# Designing a nanobody against a DUF4625 domain protein

Our target is a DUF4625 domain-containing protein from an Ignavibacteria bacterium. The site we are looking at consists mostly of strands, with a few adjoining loop residues, and offers a mixture of hydrophobic side chains, acidic groups and accessible backbone.

Here is the target: MRMILISFFLPLLFLSCSREKQVDFRIYDLDIYSIPIDEESTQQEVYASAKVEGFKTISENGNYKFHILLEADLITPDNKVVQSIARLDTTGVQSEKFGKYLNLEVSFILDEKYPLGKYQILLRGKDLMNNKVSEKRQEFTLD

And here is our starting nanobody: EVQLVESGGGLVQAGGSLRLSCVASGIPISNNKMAWYRQPPGNERDWVATIRPLRTEYADSVKGRFTVSRDNAKNTLYLQMNSLEPEDTATYYCWDNAFDIWGQGTLVTVSS

A model of the two together, with the target as the first chain:
Amino acid sequence: MRMILISFFLPLLFLSCSREKQVDFRIYDLDIYSIPIDEESTQQEVYASAKVEGFKTISENGNYKFHILLEADLITPDNKVVQSIARLDTTGVQSEKFGKYLNLEVSFILDEKYPLGKYQILLRGKDLMNNKVSEKRQEFTLD
Amino acid sequence: EVQLVESGGGLVQAGGSLRLSCVASGIPISNNKMAWYRQPPGNERDWVATIRPLRTEYADSVKGRFTVSRDNAKNTLYLQMNSLEPEDTATYYCWDNAFDIWGQGTLVTVSS
């Protein structure tokens, strides 16, 4: 006589909480370059270009909004600091979620009183939606 | 939805003028690096002009003939094209650096 034990394994339905990868507010891929103001100028316009990700978006009247402040500090070859030599205050609003990053750029002019040599940019970011901060440092040569 | 829409292209005789518009949605353009590019028929996309908060730059082939500008109240980038030549025939594209996005383009045909 065969005894058939039918064991019904009810699969445990895990509520799959889609754990979105947490991305911290950060600045990356900082690239610095300069362009003379004109053909005969000793003045250079310096650009600091970077990617910014992990910024908070908030819902506002059926739209998403972000708000980011970037500031650049210049470190001279003799380690003096020119604080907030460039500033960008930027925002955006749309009905869809924003992408993962923005390309942001700040610029400033170095006149002839700035000697040739190795400089640094400290690019400081603040997410004005949640007050989180990030920074990135990059060397460049004024030659 | 962040997007760029170009308009103002068409057929024009050599020596004529056109003004192109690029209307941005979902972002303010006032502080952005933006550019115009063009793609001649059968060729690669060429840089035309760049606008930044404090600077405009032009390709040598268009200097003195083209002017890039923006109207912050209308969130619109412009390209004023004067003294058009047949070599200016192309599809013109607006580009925004912050979002790395392109418009769909507007066709300019310059006849001799």

All the structures and binding outcomes we discuss are computational predictions, and none is measured in an assay.

At the outset, the binder's CDR2 pairs R52 and R55 with target glutamates. CDR1 and CDR3 make backbone hydrogen bonds to target V93 and N103, respectively, while the binder's N-terminus lies against target Q94 and S95. We compare each mutant with the parent sequence, meaning the best design up to that point.

Mutant 1. We begin in CDR2 with R52Y/R55L. R52 touches target Y33 and Y47 and forms a salt bridge with E105; R55 pairs with target E45 and hydrogen-bonds to P36 and Y47. Introduced into the binder, these substitutions give a predicted affinity that is severely compromised. No reliable bound arrangement emerges, so we can only infer that this acidic patch needs at least one of the arginines.

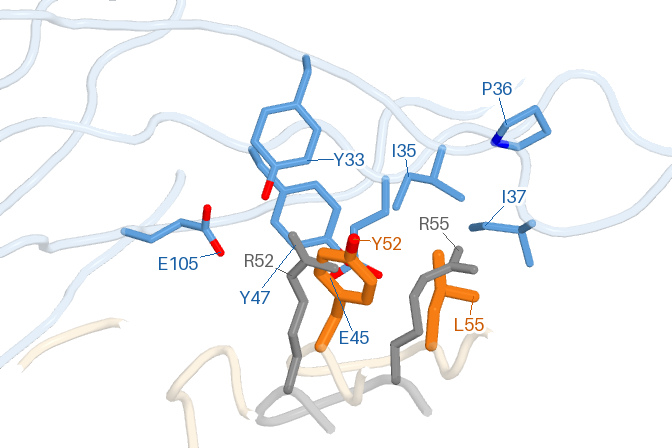
R52Y/R55L beside target Y33, E45, Y47 and E105, with old side chains gray, new ones orange and target residues blue. Dashes in these pictures mark polar contacts in a single prediction; the text counts only contacts that most of the models share.

Mutant 2. N31E changes a CDR1 residue that just grazes target L88. This substitution has an essentially neutral influence on predicted binding, and we do not keep it. The glutamate rests against L88, and binder L54 meets target E45, but apparently the extra contact is worth little.

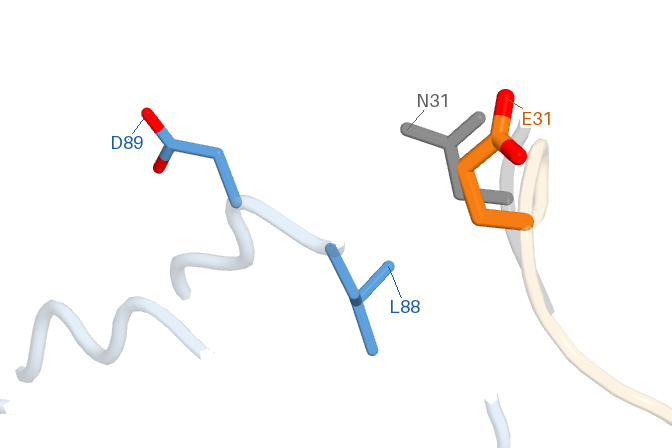
N31E beside target L88 and D89.

Mutant 3. E57L replaces a CDR2 glutamate in marginal contact with target I35. In this variant, predicted recognition of the target is greatly improved, and it becomes the parent sequence. The leucine settles against I35, binder K33 gains a salt bridge to target E105, and binder L54 meets target E45 and I109. A nonpolar neighbor probably suits isoleucine better than a carboxylate does, and removing negative charge may also help near the target's glutamates.

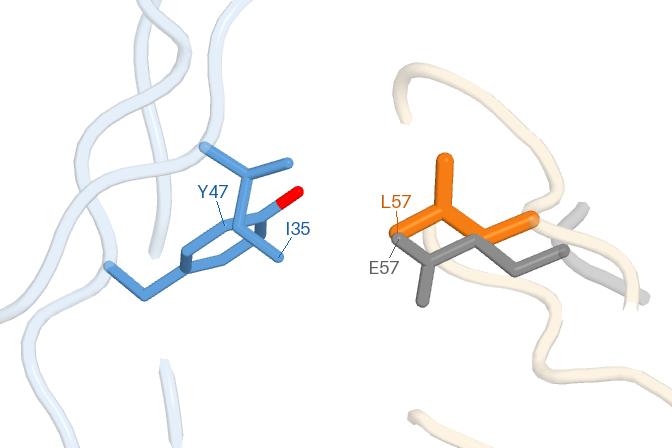
E57L beside target I35 and Y47.

Mutant 4. Next comes L54Q/A98S. In CDR2, L54 lies against target E45, F108 and I109; in CDR3, A98 pairs its backbone with that of target N103. Together, the substitutions give a computed affinity that is compromised. Q54 hydrogen-bonds to target S107 and S98 adds a bond to N103, but contacts with target T91, V93 and Q94 are lost. The new polar bonds may not repay the lost hydrophobic packing and backbone pairing.

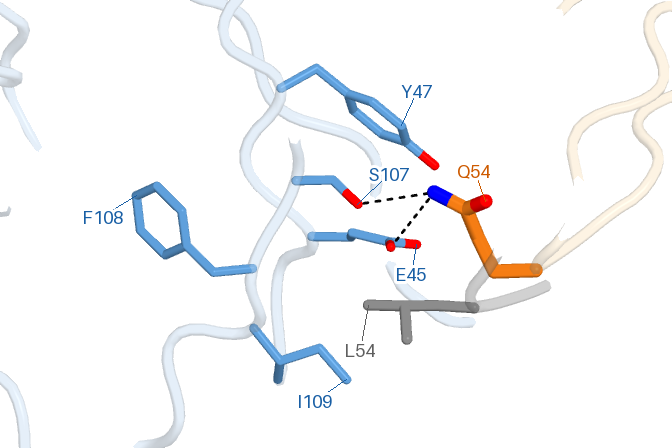
L54Q among target E45, S107, F108 and I109.

Mutant 5. Now consider P53Q/F99L. P53 in CDR2 has no lasting target contact, whereas F99 in CDR3 sits against target F66, F98 and L102. This pair is predicted to favor binding, and both join the parent sequence. Q53 reaches the target backbone at R87 and S107, while L99 retains F98 and L102. Either the added hydrogen bonds or the fit of the smaller leucine could account for the gain.

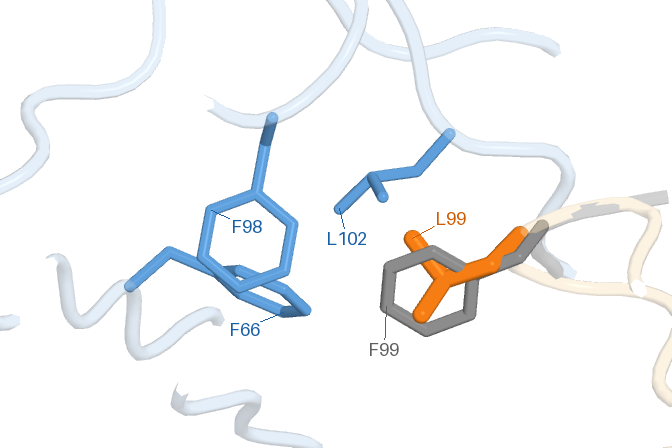
F99L beside target F66, F98 and L102.

Mutant 6. K33P alters the CDR1 lysine that leans on target E105 and pairs with its charge. In this variant, modelled recognition is poorer than in the parent sequence. Proline still touches E105, but the salt bridge goes, as do hydrogen bonds from binder G26 and N97 to the target backbone. Both the missing charge and proline's constraint on the backbone may contribute.

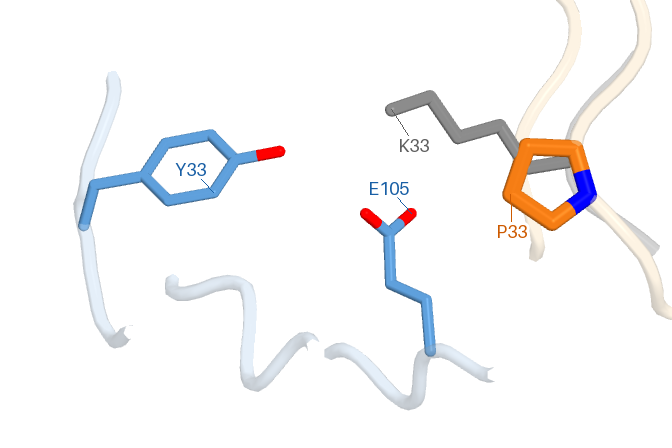
K33P beside target Y33 and E105.

Mutant 7. We return to CDR2 for L54R/L57Y. L54 rests on target F108 and I109, and L57 now only brushes target I35 and Y47. These substitutions give a lower predicted affinity. R54 bonds to the target's S107 backbone and Y57 to its Y47, yet the F108 contact and binder K33's salt bridge disappear. Perhaps the larger, more polar side chains disturb how the loop sits.

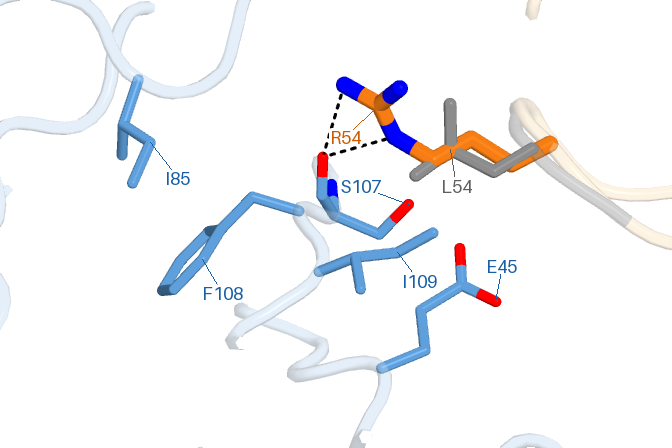
L54R among target E45, S107, F108 and I109.

Mutant 8. P28G/R55L involves both CDR1 and CDR2. P28 lies on target T91, while R55 pairs with target E45 and bonds to the backbone from I35 to I37. The combination disfavors binding in the model. G28 scarcely reaches T91, and L55 touches I37 and E45 without arginine's polar bonds. Binder K33 also loses its salt bridge. Lost charge pairing is a plausible cause, although glycine could loosen CDR1 too.

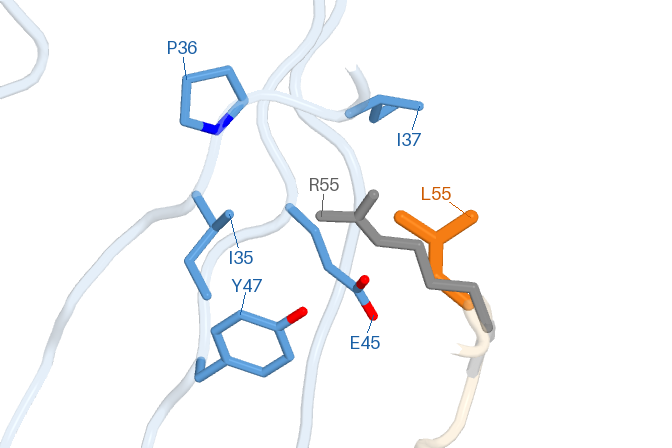
R55L beside target I35, P36, I37 and E45.

Mutant 9. In CDR3 we have N97D/L99I. N97 hydrogen-bonds to target N103 through both backbone and side chain, and L99 contacts target F98 and L102. Here, predicted recognition falls below that of the parent sequence. D97 keeps only the bond from its backbone, and I99 keeps only F98. Aspartate lacks asparagine's side-chain donor and isoleucine branches closer to the backbone than leucine, so either could be responsible.

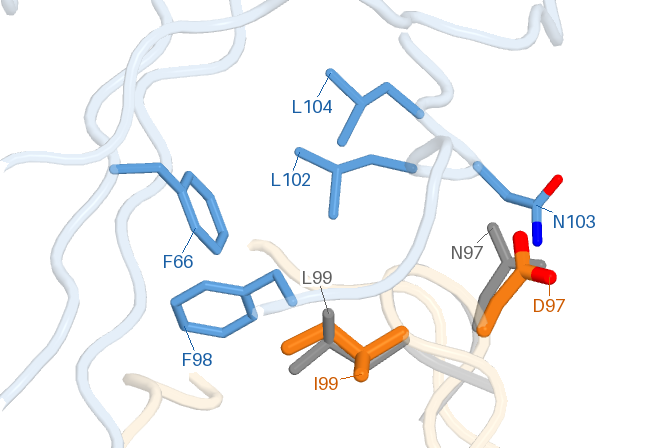
N97D/L99I beside target F98, L102 and N103.

Mutant 10. With Q53L/A98S, we change the CDR2 glutamine bonded to target R87 and S107 and the CDR3 alanine paired with target N103. The resulting affinity is predicted to be severely compromised. S98 preserves the backbone pairing, but L53 merely skims S107. Binder R55 lets go of target I37, and binder K33 loses its salt bridge. This suggests a wider disturbance around CDR2, though we cannot assign it to one substitution.

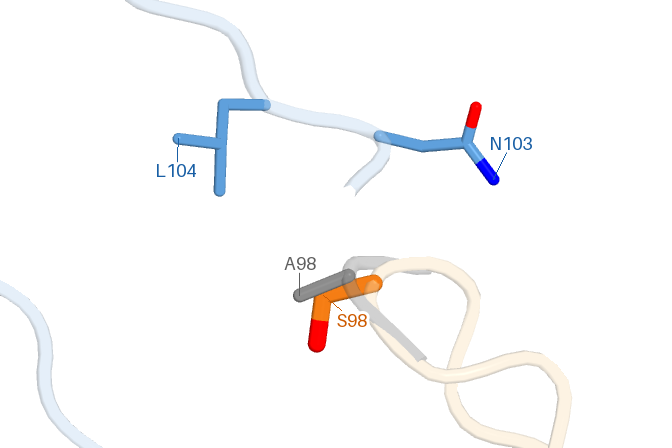
A98S beside target N103 and L104.

Mutant 11. Q53N/R55I changes that same glutamine along with the arginine that holds target E45 and the backbone around P36. This pair within CDR2 is expected to disfavor binding. N53 bonds to target E45 and Y47 instead of R87 and S107, I55 lies on target I35 and Y47, and binder L54 leaves target F108. The loop seems to adopt a less favorable position, without the E45 salt bridge.

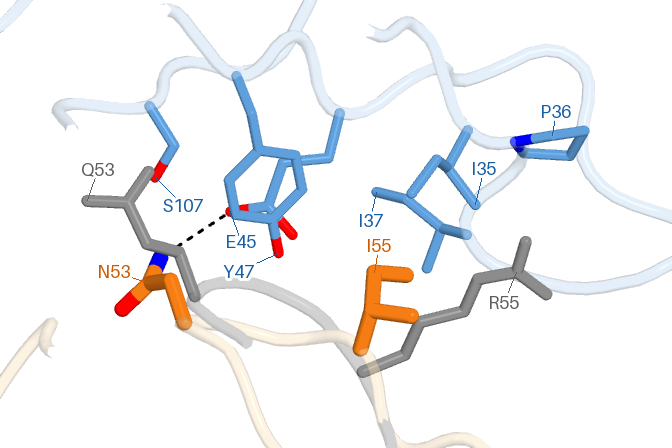
Q53N/R55I near target I35, E45, Y47 and S107, with the old binder superimposed on the new pose.

Mutant 12. I27H concerns a CDR1 residue with only glancing contact to target T91 and G92. In this variant, computed recognition is poorer than in the parent sequence. Histidine touches the same residues just as lightly, and binder L99 gains contact with target F66. The contacts do not explain this result.

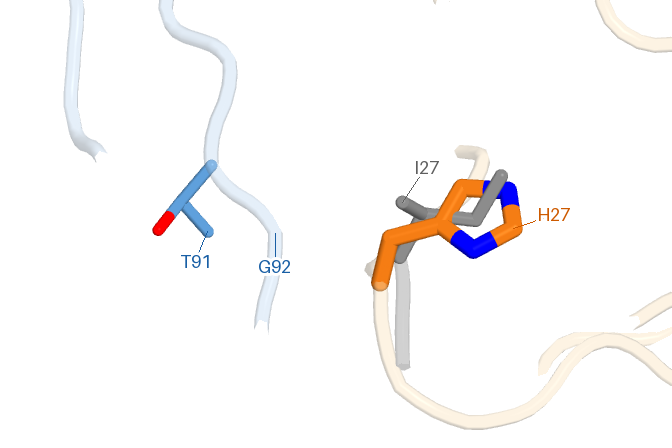
I27H beside target T91 and G92.

Mutant 13. Now take G26P/L99I. G26 in CDR1 pairs backbone to backbone with target V93, and L99 in CDR3 lies against target F98 and L102. These substitutions give a reduced predicted affinity. P26 touches target Q94 but loses the V93 bond, binder E1 loses its bond to target S95, and I99 again misses L102. Proline may not accommodate the backbone shape glycine adopts, although isoleucine could share the blame.

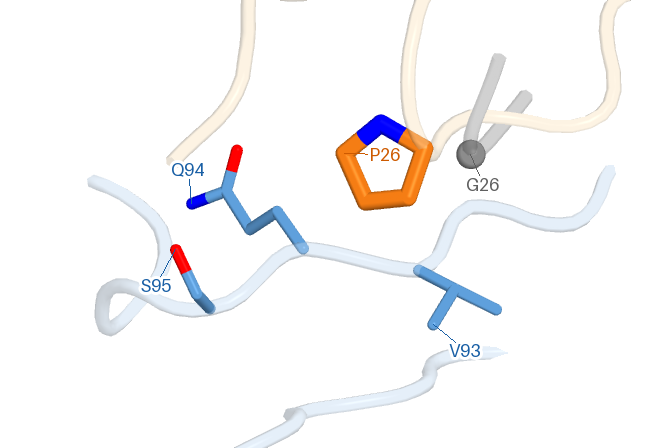
G26P beside target V93, Q94 and S95.

Mutant 14. P28T/A98V replaces the CDR1 proline resting on target T91 and the CDR3 alanine bonded to target N103. The pair favors predicted binding, and we carry both forward in the parent sequence. T28 bonds to the T91 backbone through its own backbone and its hydroxyl. V98 keeps the N103 bond and adds packing against target L102 and L104, while binder V2 meets target F98. Both changes plausibly help: threonine has hydrogen-bond donors that proline lacks, and valine covers more hydrophobic surface than alanine.

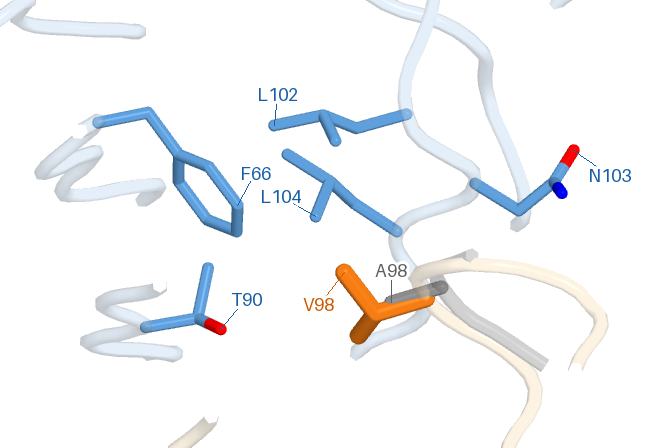
A98V among target F66, L102, N103 and L104.

Mutant 15. Next is K33R/R55I. K33 in CDR1 now only grazes target Y33 and E105, while R55 in CDR2 holds target E45 and the I37 backbone. In this variant, recognition is predicted to be poorer than in the parent sequence. R33 makes a salt bridge to E105, and I55 touches target I37, E45 and Y47. These contacts apparently cannot replace R55's salt bridge and backbone bond.

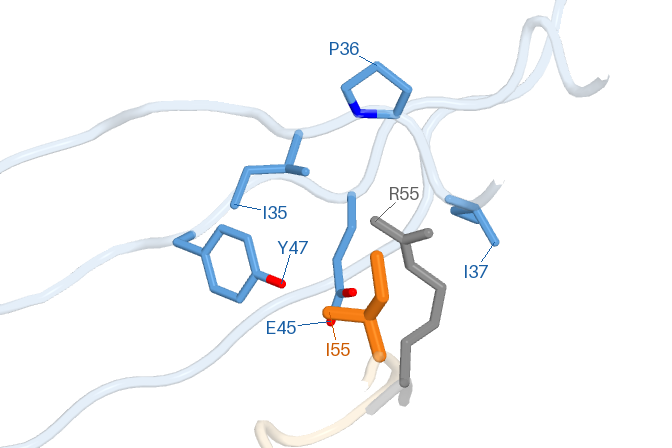
R55I beside target I37, E45 and Y47.

Mutant 16. N31G/N97F changes two asparagines, one in CDR1 brushing target L88 and one in CDR3 whose backbone bonds to target N103. Together they give a predicted affinity that is roughly conserved, so the parent sequence stays. G31 remains peripheral, while F97 keeps the bond and spreads over target S49, N103, L104 and E105. The added packing brings no evident gain, possibly because covering polar groups or introducing glycine carries a cost.

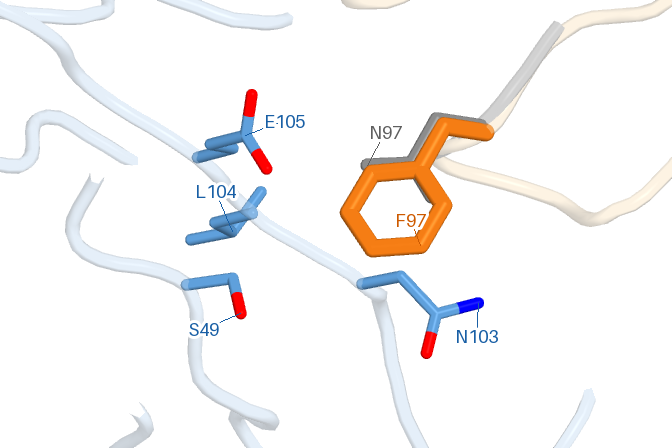
N97F among target S49, N103, L104 and E105.

Mutant 17. L54K/L99G replaces the CDR2 leucine on target F108 and I109 and the CDR3 leucine on target F98. These substitutions disfavor modelled binding. K54 retains both neighbors, but G99 makes no stable contact, and binder V2 also leaves F98. Uncovering that aromatic ring is a likely cost, and placing a charge beside hydrophobic residues may be another.

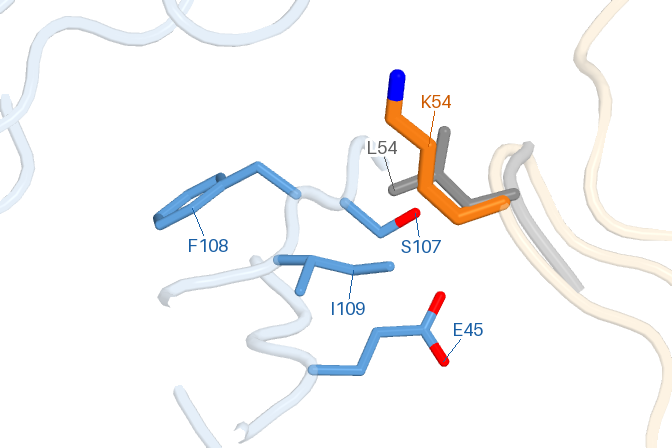
L54K among target E45, S107, F108 and I109.

Mutant 18. In N31G/Q53P, we change the CDR1 asparagine near target L88 and the CDR2 glutamine that bonds to target R87 and S107 and lies on V106. Predicted recognition is about equal to that of the parent sequence, which we retain. G31 and P53 hardly touch the target, while binder R55 gains a bond to the target's P36 backbone. Glutamine's bonds therefore look dispensable here, perhaps because proline supports a suitable loop shape.

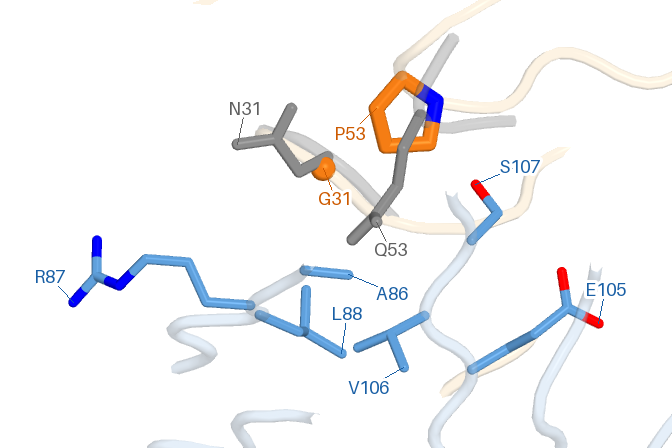
N31G/Q53P near target R87, L88, V106 and S107.

Our best design overall is mutant 14, which carries P28T/P53Q/E57L/A98V/F99L and is predicted to bind far better than the starting nanobody.

Here is its sequence: EVQLVESGGGLVQAGGSLRLSCVASGITISNNKMAWYRQPPGNERDWVATIRQLRTLYADSVKGRFTVSRDNAKNTLYLQMNSLEPEDTATYYCWDNVLDIWGQGTLVTVSS

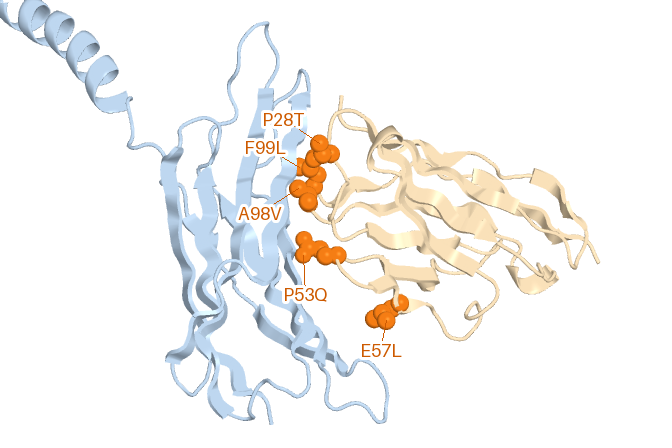
The whole final complex, with the target pale blue, the binder pale orange and the side chains of P28T/P53Q/E57L/A98V/F99L as orange spheres.

So what does this target want from a binder? The predictions favor backbone pairing with its strands, from binder G26 and T28 to target V93 and T91, and from binder positions 97 and 98 to target N103. Around those bonds, they favor moderately sized aliphatic side chains: binder V98 on target L102 and L104, binder L99 and V2 on target F98, and binder L54 on target F108 and I109. The clearest single gain comes from leucine replacing glutamate at binder position 57, near target I35, even though that contact later fades.

The predictions also favor keeping binder R52 and R55 opposite target E105 and E45. Every mutant that makes position 55 hydrophobic fares worse, although each carries a second substitution. There is more freedom at binder position 31 and, alongside N31G, room for phenylalanine at 97 or proline in place of glutamine at 53.

As for what to avoid in the binder, the predictions argue directly against proline at 33 and histidine at 27. With less certainty, because the substitutions come in pairs, they argue against proline at 26, glycine at 28, leucine or asparagine at 53, polar residues at 54, aspartate at 97, serine at 98, and isoleucine or glycine at 99. Overall, they favor adding hydrophobic contact while leaving the backbone pairing and the arginine salt bridges in place.